# A helical minibinder against a DNA-binding protein from Bacillales

## The covered surface

The surface covered by the binder combined exposed aromatic side chains with a scattering of acidic ones, spread across the loops, strands and short helices of a DNA-binding protein from Bacillales. Both the structures and the binding effects described here were predictions from modelled interfaces, not measurements.

Target sequence: MEYEVVYMKADYEPWWMFEDWEKMVQVRKHFETAEEAKGYLGELKNEFSAKYNYAEERNDCFFAYWSDCERMFCEGCDEDLQIFHGIISLVNGKPASITLINNSNI

Starting binder sequence: NELLERIYYAIRRALNRLRRSDSREEDLEYAIEALNAAAELLEEAGDEEGARRILDRVEDAMDAYAEGRIDKEELRDRIAAQ

Modelled complex:
């Protein structure tokens, strides 16, 4: 199993995954185990929750964080667009949840 | 390519307007504008059949939204699937 956690910065939420989404990636980390990936995902979510005013999640594998004041003019759009800090968790190259693994503790 | 970039710009602009709008009629107008722009760009590329298929699917999603069968988030999902 290949586990990845991706941070992307774009003028759209990560769950859209438009054709150019990989060009928006800032950090892409690969993990051999779900536990390592879950740990890194948790660290990013904690950091972004403290840093940005709003959050939205979908399918337990797409996470978006933003603040209203962070916008950027898109010349091709001819408008100021909202900037989103997005996190995606991937299993074997496809978006998938990694947070439901082994909640038991000893 | 440049044509695909123009289509993605139009879609991103429509999504931005949908996020700001709390009126279904206004949301439809912005989404229809994006659909027409996307269709024109695909026709310019010479892939008329592909353009029609994408527009038909997105138009069906917009109709479902206007009729209350899906919400804004499901509309966004169906548009992204194109």
């Amino acid at each position: 199993m290949e586990y990845e956690v991706v941070y992307m910065k774009a003028d759209y939420e990560p769950w859209w995954m438009f054709e150019d989404w990989e060009k928006m990636v800032q950090v892409r980390k690969h993990f051999e185990t779900a536990e390592e990936a879950k740990g890194y995902l948790g660290e990013l979510k904690n950091e972004f929750s403290a840093k940005y005013n709003y959050a939205e999640e979908r399918n337990d594998c797409f996470f978006a964080y933003w603040s209203d004041c962070e916008r950027m003019f898109c010349e091709g759009c001819d408008e100021d667009l909202q900037i989103f800090h997005g996190i995606i968790s991937l299993v074997n190259g496809k978006p998938a949840s990694i947070t439901l693994i082994n909640n038991s503790n000893i | 390519n440049e044509l695909l970039e123009r289509i993605y710009y139009a879609i991103r602009r429509a999504l931005n307007r949908l996020r700001r709008s709390d009126s279904r009629e206004e949301d439809l107008e912005y989404a229809i504008e994006a659909l027409n722009a996307a269709a024109e760009l695909l026709e310019e590329a010479g892939d008329e059949e592909g353009a029609r298929r994408i527009l038909d699917r997105v138009e069906d999603a917009m109709d479902a939204y206007a009729e209350g069968r899906i919400d804004k988030e499901e509309l966004r999902d169906r548009i992204a699937a194109q």

The starting design, 82 residues long, met the target through helix 1. Its Y8, I11, R12 and L15 gathered around target F18, while its Y9 lay against target C74, G76 and C77. Binder R12, R17 and R19 formed salt bridges with target D11, E79 and E13, respectively. All substitutions below were made in the binder, each round starting from the best design so far.

## The target-facing side of helix 1

Round 1 introduced R12K+L15Y, and predicted affinity decreased. Binder R12 had paired with target D11 and rested against Y12 and F18, while binder L15 had touched target W16 and F18. Lysine keeps the charge but lacks arginine's flat guanidinium group, and tyrosine is bulkier than leucine. The variant could not be placed reliably, so its new contacts were unknown.

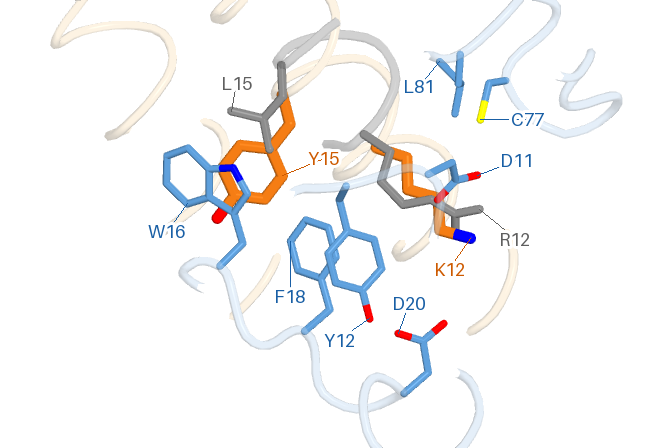
R12K+L15Y near target D11, Y12, W16 and F18, with old side chains in gray, new ones in orange and target residues in blue. Only one of the repeated predictions is pictured each time, with dashes for its possible hydrogen bonds; the text follows the consensus of the predictions, so the two can differ.

In round 2, R12G+D77T was expected to hurt binding severely. Glycine removed the side chain that had reached target D11, Y12 and F18, whereas binder D77, in helix 4, had only grazed target R58. Losing the arginine seemed the likelier cause, although no dependable binding arrangement emerged to support this.

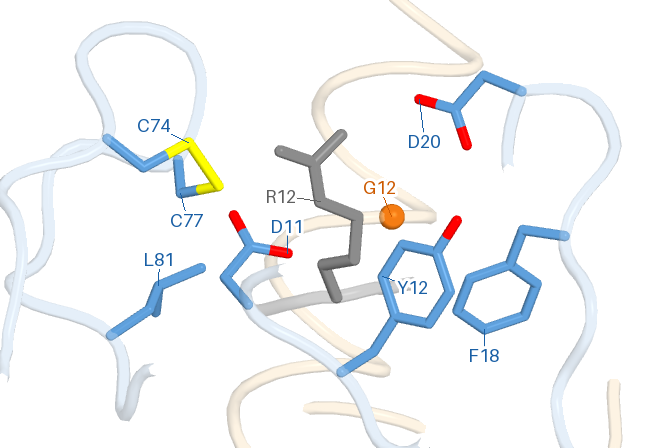
R12G laid onto the earlier design's pose, near target D11, Y12 and F18.

Y9W+R19F, in round 3, lowered predicted affinity sharply. Binder Y9 had covered target C74, G76 and C77, and binder R19 had paired with target E13 while leaning on F84. Tryptophan needs more room, and phenylalanine cannot form a salt bridge, but the position of this variant was also too uncertain to interpret.

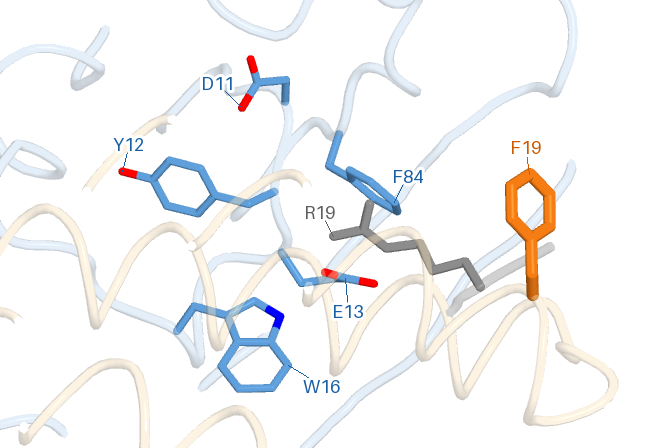
R19F laid onto the earlier design's pose, near target E13, W16 and F84.

With I11K+L42I in round 4, predicted affinity increased greatly. Binder K11 retained the isoleucine's contact with target F18 and added a salt bridge to E19, as suits a hydrocarbon chain with a charged tip. Position 42, in helix 2, had no persistent target contact in either form. The binder also shifted: its R12 left target Y12, its E25 paired with target R58, and its L28 and I32 settled against target W16. This recruitment of helix 2 may have mattered as much as the lysine itself. Both substitutions were carried forward.

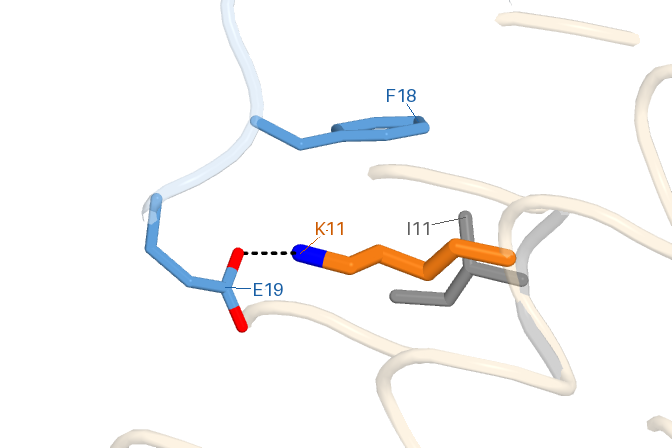
I11K beside target F18 and E19.

## Contacts around target C77 and E79

Round 5 tested Y9Q+N16M, which was expected to hurt considerably. Binder Q9 only brushed target G76 and C77, where the tyrosine ring had lain. Binder N16 had hydrogen-bonded to target E79 and the backbone of D80 and Q82; methionine, lacking an amide, merely rested against E79 and L81. Binder R13 and R17 also lost their contacts in this region, suggesting that the whole patch had loosened despite small gains elsewhere.

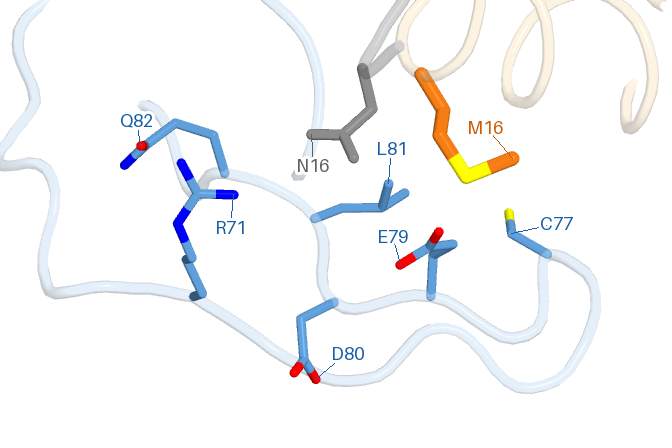
N16M beside target E79, D80, L81 and Q82.

R12Q+R13M followed in round 6, with a steep decrease in predicted affinity. It neutralized both the arginine that paired with target D11 and its neighbor, which lay against target C77 and E79. Less positive charge plausibly suited this acidic surface poorly, but the models gave no trustworthy placement.

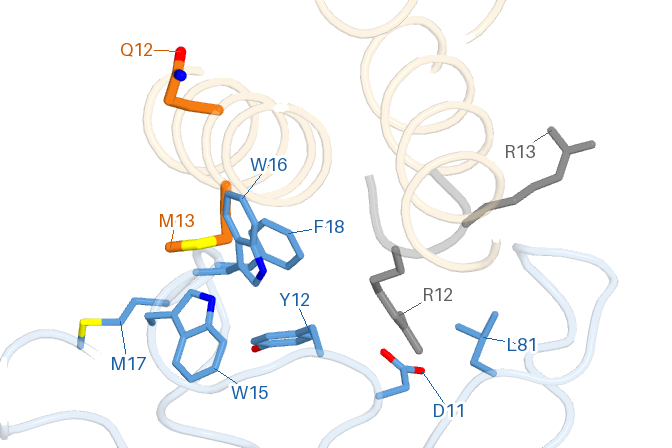
R12Q+R13M laid onto the earlier design's pose, near target D11, Y12, W16 and F18.

## Helix 2 and the rim of the interface

In round 7, predicted affinity decreased with E25W+I32V. Binder E25 had formed a salt bridge with target R58, whereas tryptophan found no lasting partner. Binder V32 still touched target W16 and F18, though with a smaller side chain than isoleucine. Binder Y8 lost contact with target F18, while binder R12 gained target Y12 and C77. Thinner packing or the missing charge pair could have contributed.

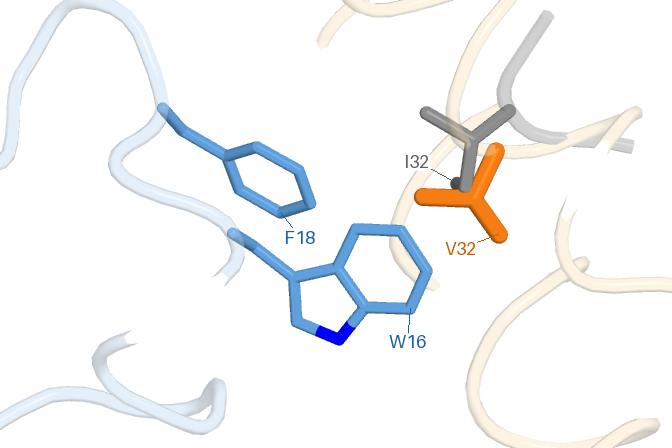
I32V beside target W16 and F18.

The substitutions of round 8, D22G+I79V, were expected to help. Neither binder position, 22 in a loop or 79 in helix 4, made steady contact with the target before or after, so the contacts did not explain the gain. This variant became the best design so far.

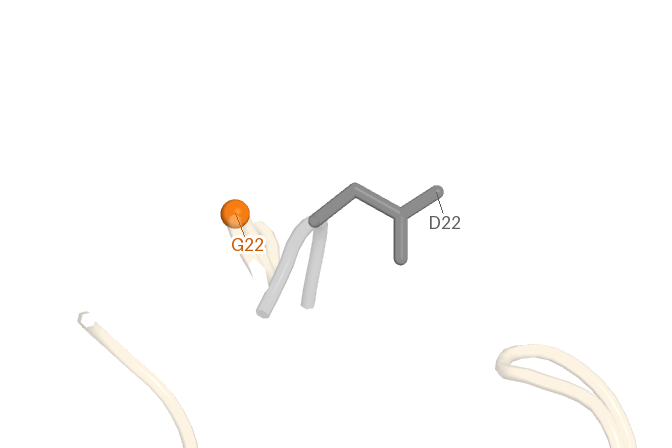
D22G, with no target residue close enough to be drawn.

Round 9 brought Y8E+R19K and a decrease in predicted affinity. Binder Y8 had touched target F18, E19 and D20 and hydrogen-bonded to D20; glutamate touched only E19, placing negative charge beside an acidic loop. Binder K19 kept the salt bridge to target E13 but lost the arginine's contact with F84. Binder K11 also parted from target E19, and new contacts by binder R12, including a salt bridge to target D20, apparently did not compensate.

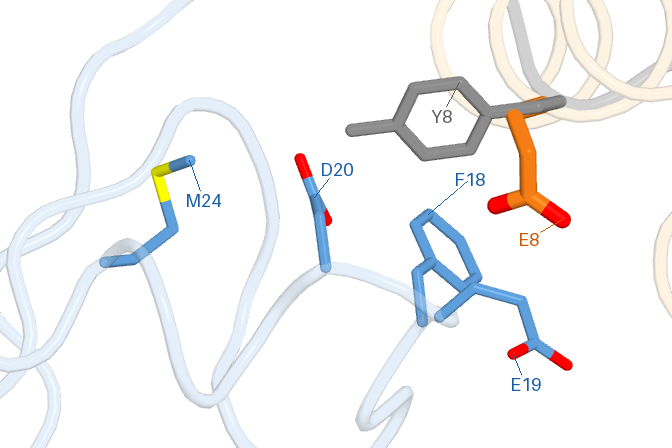
Y8E near target F18, E19 and D20.

L28I+I32E was expected to hurt badly in round 10. Binder position 28 stayed against target W16, but E32 touched only W16, where isoleucine had also reached F18. A carboxylate was probably a poor partner for these aromatic rings. Binder Y8 and K11 lost their contacts with target E19, although binder R19 and R20 gained target E56 and R71, respectively.

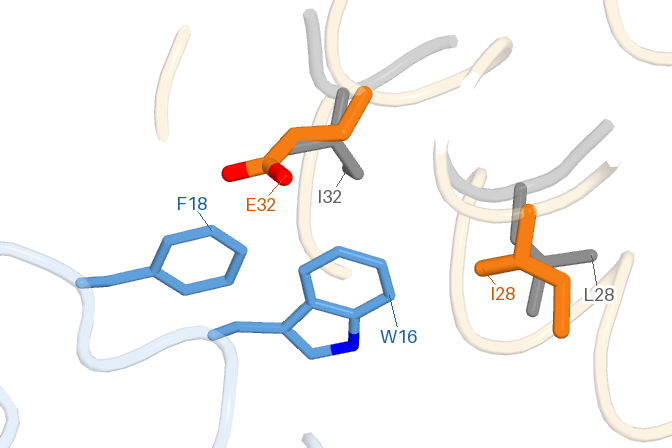
L28I+I32E beside target W16 and F18.

For Y8Q+L28K, in round 11, predicted affinity increased. Binder Q8 only skimmed target E19, giving up the tyrosine's packing and hydrogen bond, while binder K28 lay against target W16 as leucine had. The salt bridge from binder K11 to target E19 disappeared, and binder E43 came close to that same negative charge. These contacts offered little explanation, though lysine may have suited both the tryptophan ring and the generally acidic target. The pair was retained.

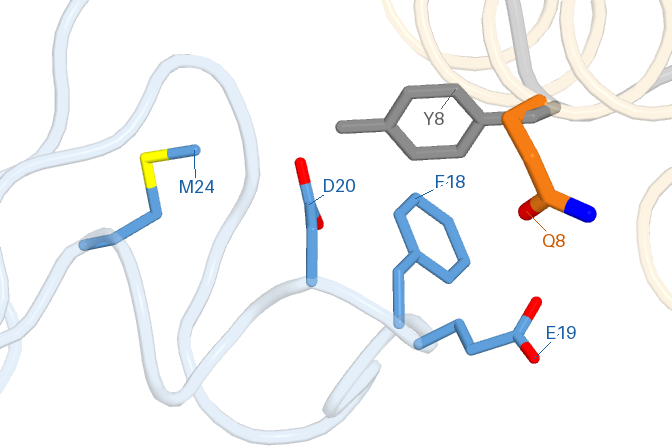
Y8Q near target F18, E19 and D20.

Round 12 combined R20L+K28I, and predicted affinity decreased. Binder R20 had sat close to the like-charged target R71, which leucine hardly reached. Binder I28 still touched target W16, and binder R17 added packing against target E79. Relieving an apparent repulsion was therefore not enough, perhaps because both substitutions removed positive charge.

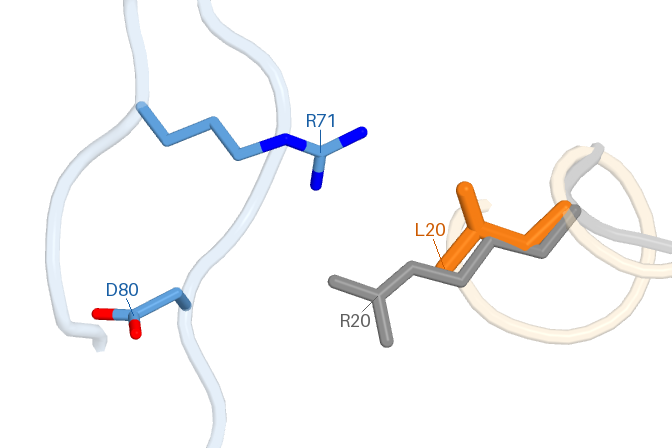
R20L near target R71 and D80.

## The aromatic patch and its charged neighbors

E25Y+E29M left predicted affinity essentially unchanged in round 13. Binder E25 had paired with target R58 but also lay near the acidic E56; tyrosine instead packed against W15, W16 and R58. Binder position 29 touched target W16 as either residue. New packing may have balanced the lost salt bridge, and the variant was not adopted.

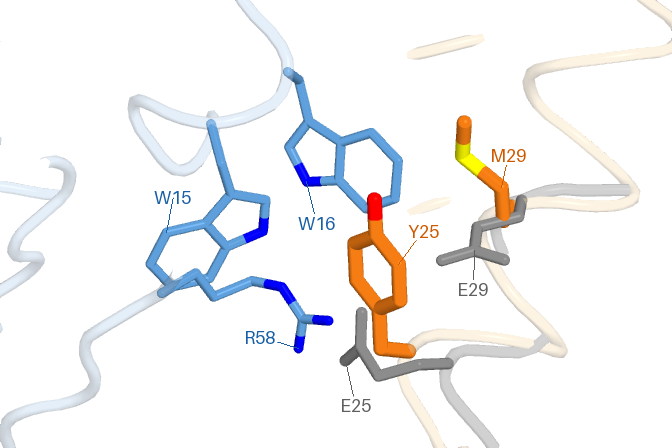
E25Y+E29M beside target W15, W16 and R58.

In round 14, L15F+E29L produced a large decrease in predicted affinity. Binder F15 touched target W16 and F18, as leucine had, but binder L29 scarcely reached W16, which the glutamate had lain against. Binder E25 gained contact with target W16, while binder R13 lost its packing on target E79. The larger ring may have disturbed the seating of helix 1, though its effect was not isolated.

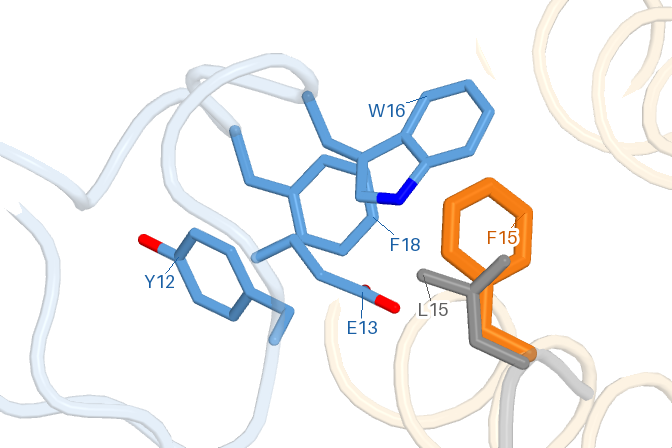
L15F among target Y12, E13, W16 and F18.

R12I+R13Y, tested in round 15, was expected to hurt substantially. Binder I12 packed against target Y12, F18 and L81 but could not pair with D11. Binder Y13 still touched target E79, without the arginine's salt bridge or its contact with C77. Binder N16 also lost its hydrogen bond to the backbone of target D80. Nonpolar contact thus seemed a poor replacement for these polar interactions.

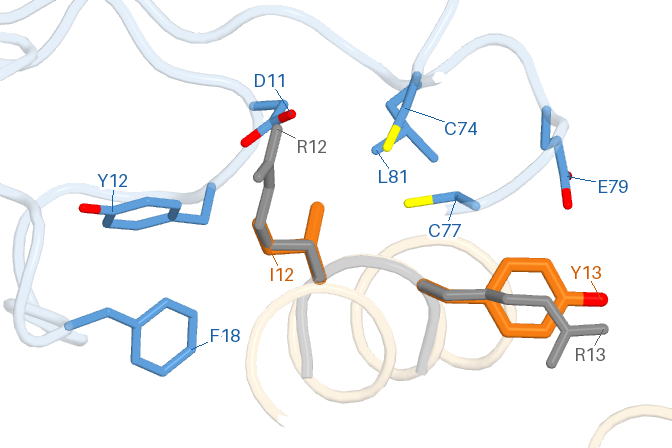
R12I+R13Y among target D11, Y12, F18, C77, E79 and L81.

Round 16 introduced R19H+E43D, with no appreciable change in predicted affinity. Binder H19 gave up the salt bridge to target E13 and rested against W66, Q82 and F84, while the shorter binder D43 no longer approached target E19. Binder K28 took over pairing with target E13, and binder E25 hydrogen-bonded to target W15. These exchanges may have cancelled out, and neither substitution was kept.

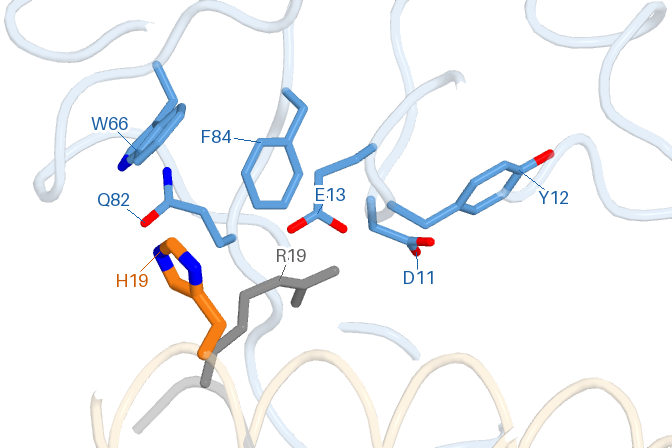
R19H near target E13, W66, Q82 and F84.

## The assembled interface

The best design overall came from round 11 and carried Y8Q+I11K+D22G+L28K+L42I+I79V. Its interface was modelled with confidence, and its predicted affinity was far higher than that of the starting design.

Final binder sequence: NELLERIQYAKRRALNRLRRSGSREEDKEYAIEALNAAAELIEEAGDEEGARRILDRVEDAMDAYAEGRIDKEELRDRVAAQ

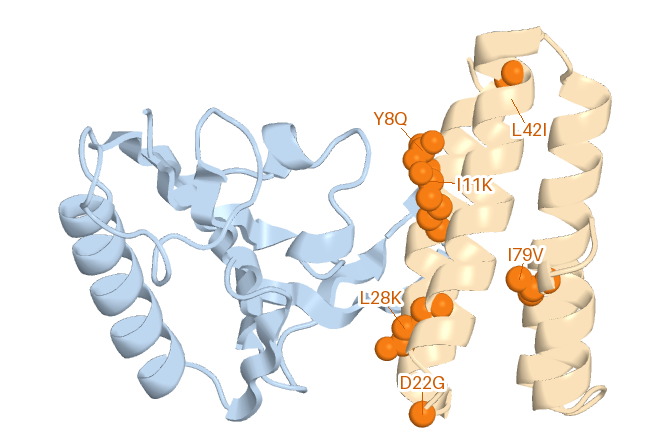
The whole final complex, with the target in pale blue, the binder in pale orange and side chains that differ from the start as orange spheres.

Because substitutions came in pairs, preferences at single positions remained inferences. The predictions favored a positively charged helix 1, with binder R12 reaching target D11, and binder R13 and R17 reaching target E79. Every variant that replaced R12 fared worse, even the one with lysine. They also favored tyrosine at binder position 9 over target C74, G76 and C77, and asparagine at position 16 to hydrogen-bond with the target strand around D80.

Around target W16 and F18, the favored binder had aliphatic L15 and I32, with the long side chains of K11, K28 and E29 alongside. Binder positions 19 and 25 appeared more flexible, accepting histidine and tyrosine in variants that traded salt bridges for packing, and position 8 did not need a ring. The predictions argued against removing the central arginines, placing aromatic rings at binder position 15, or putting acidic side chains at binder positions 8 and 32.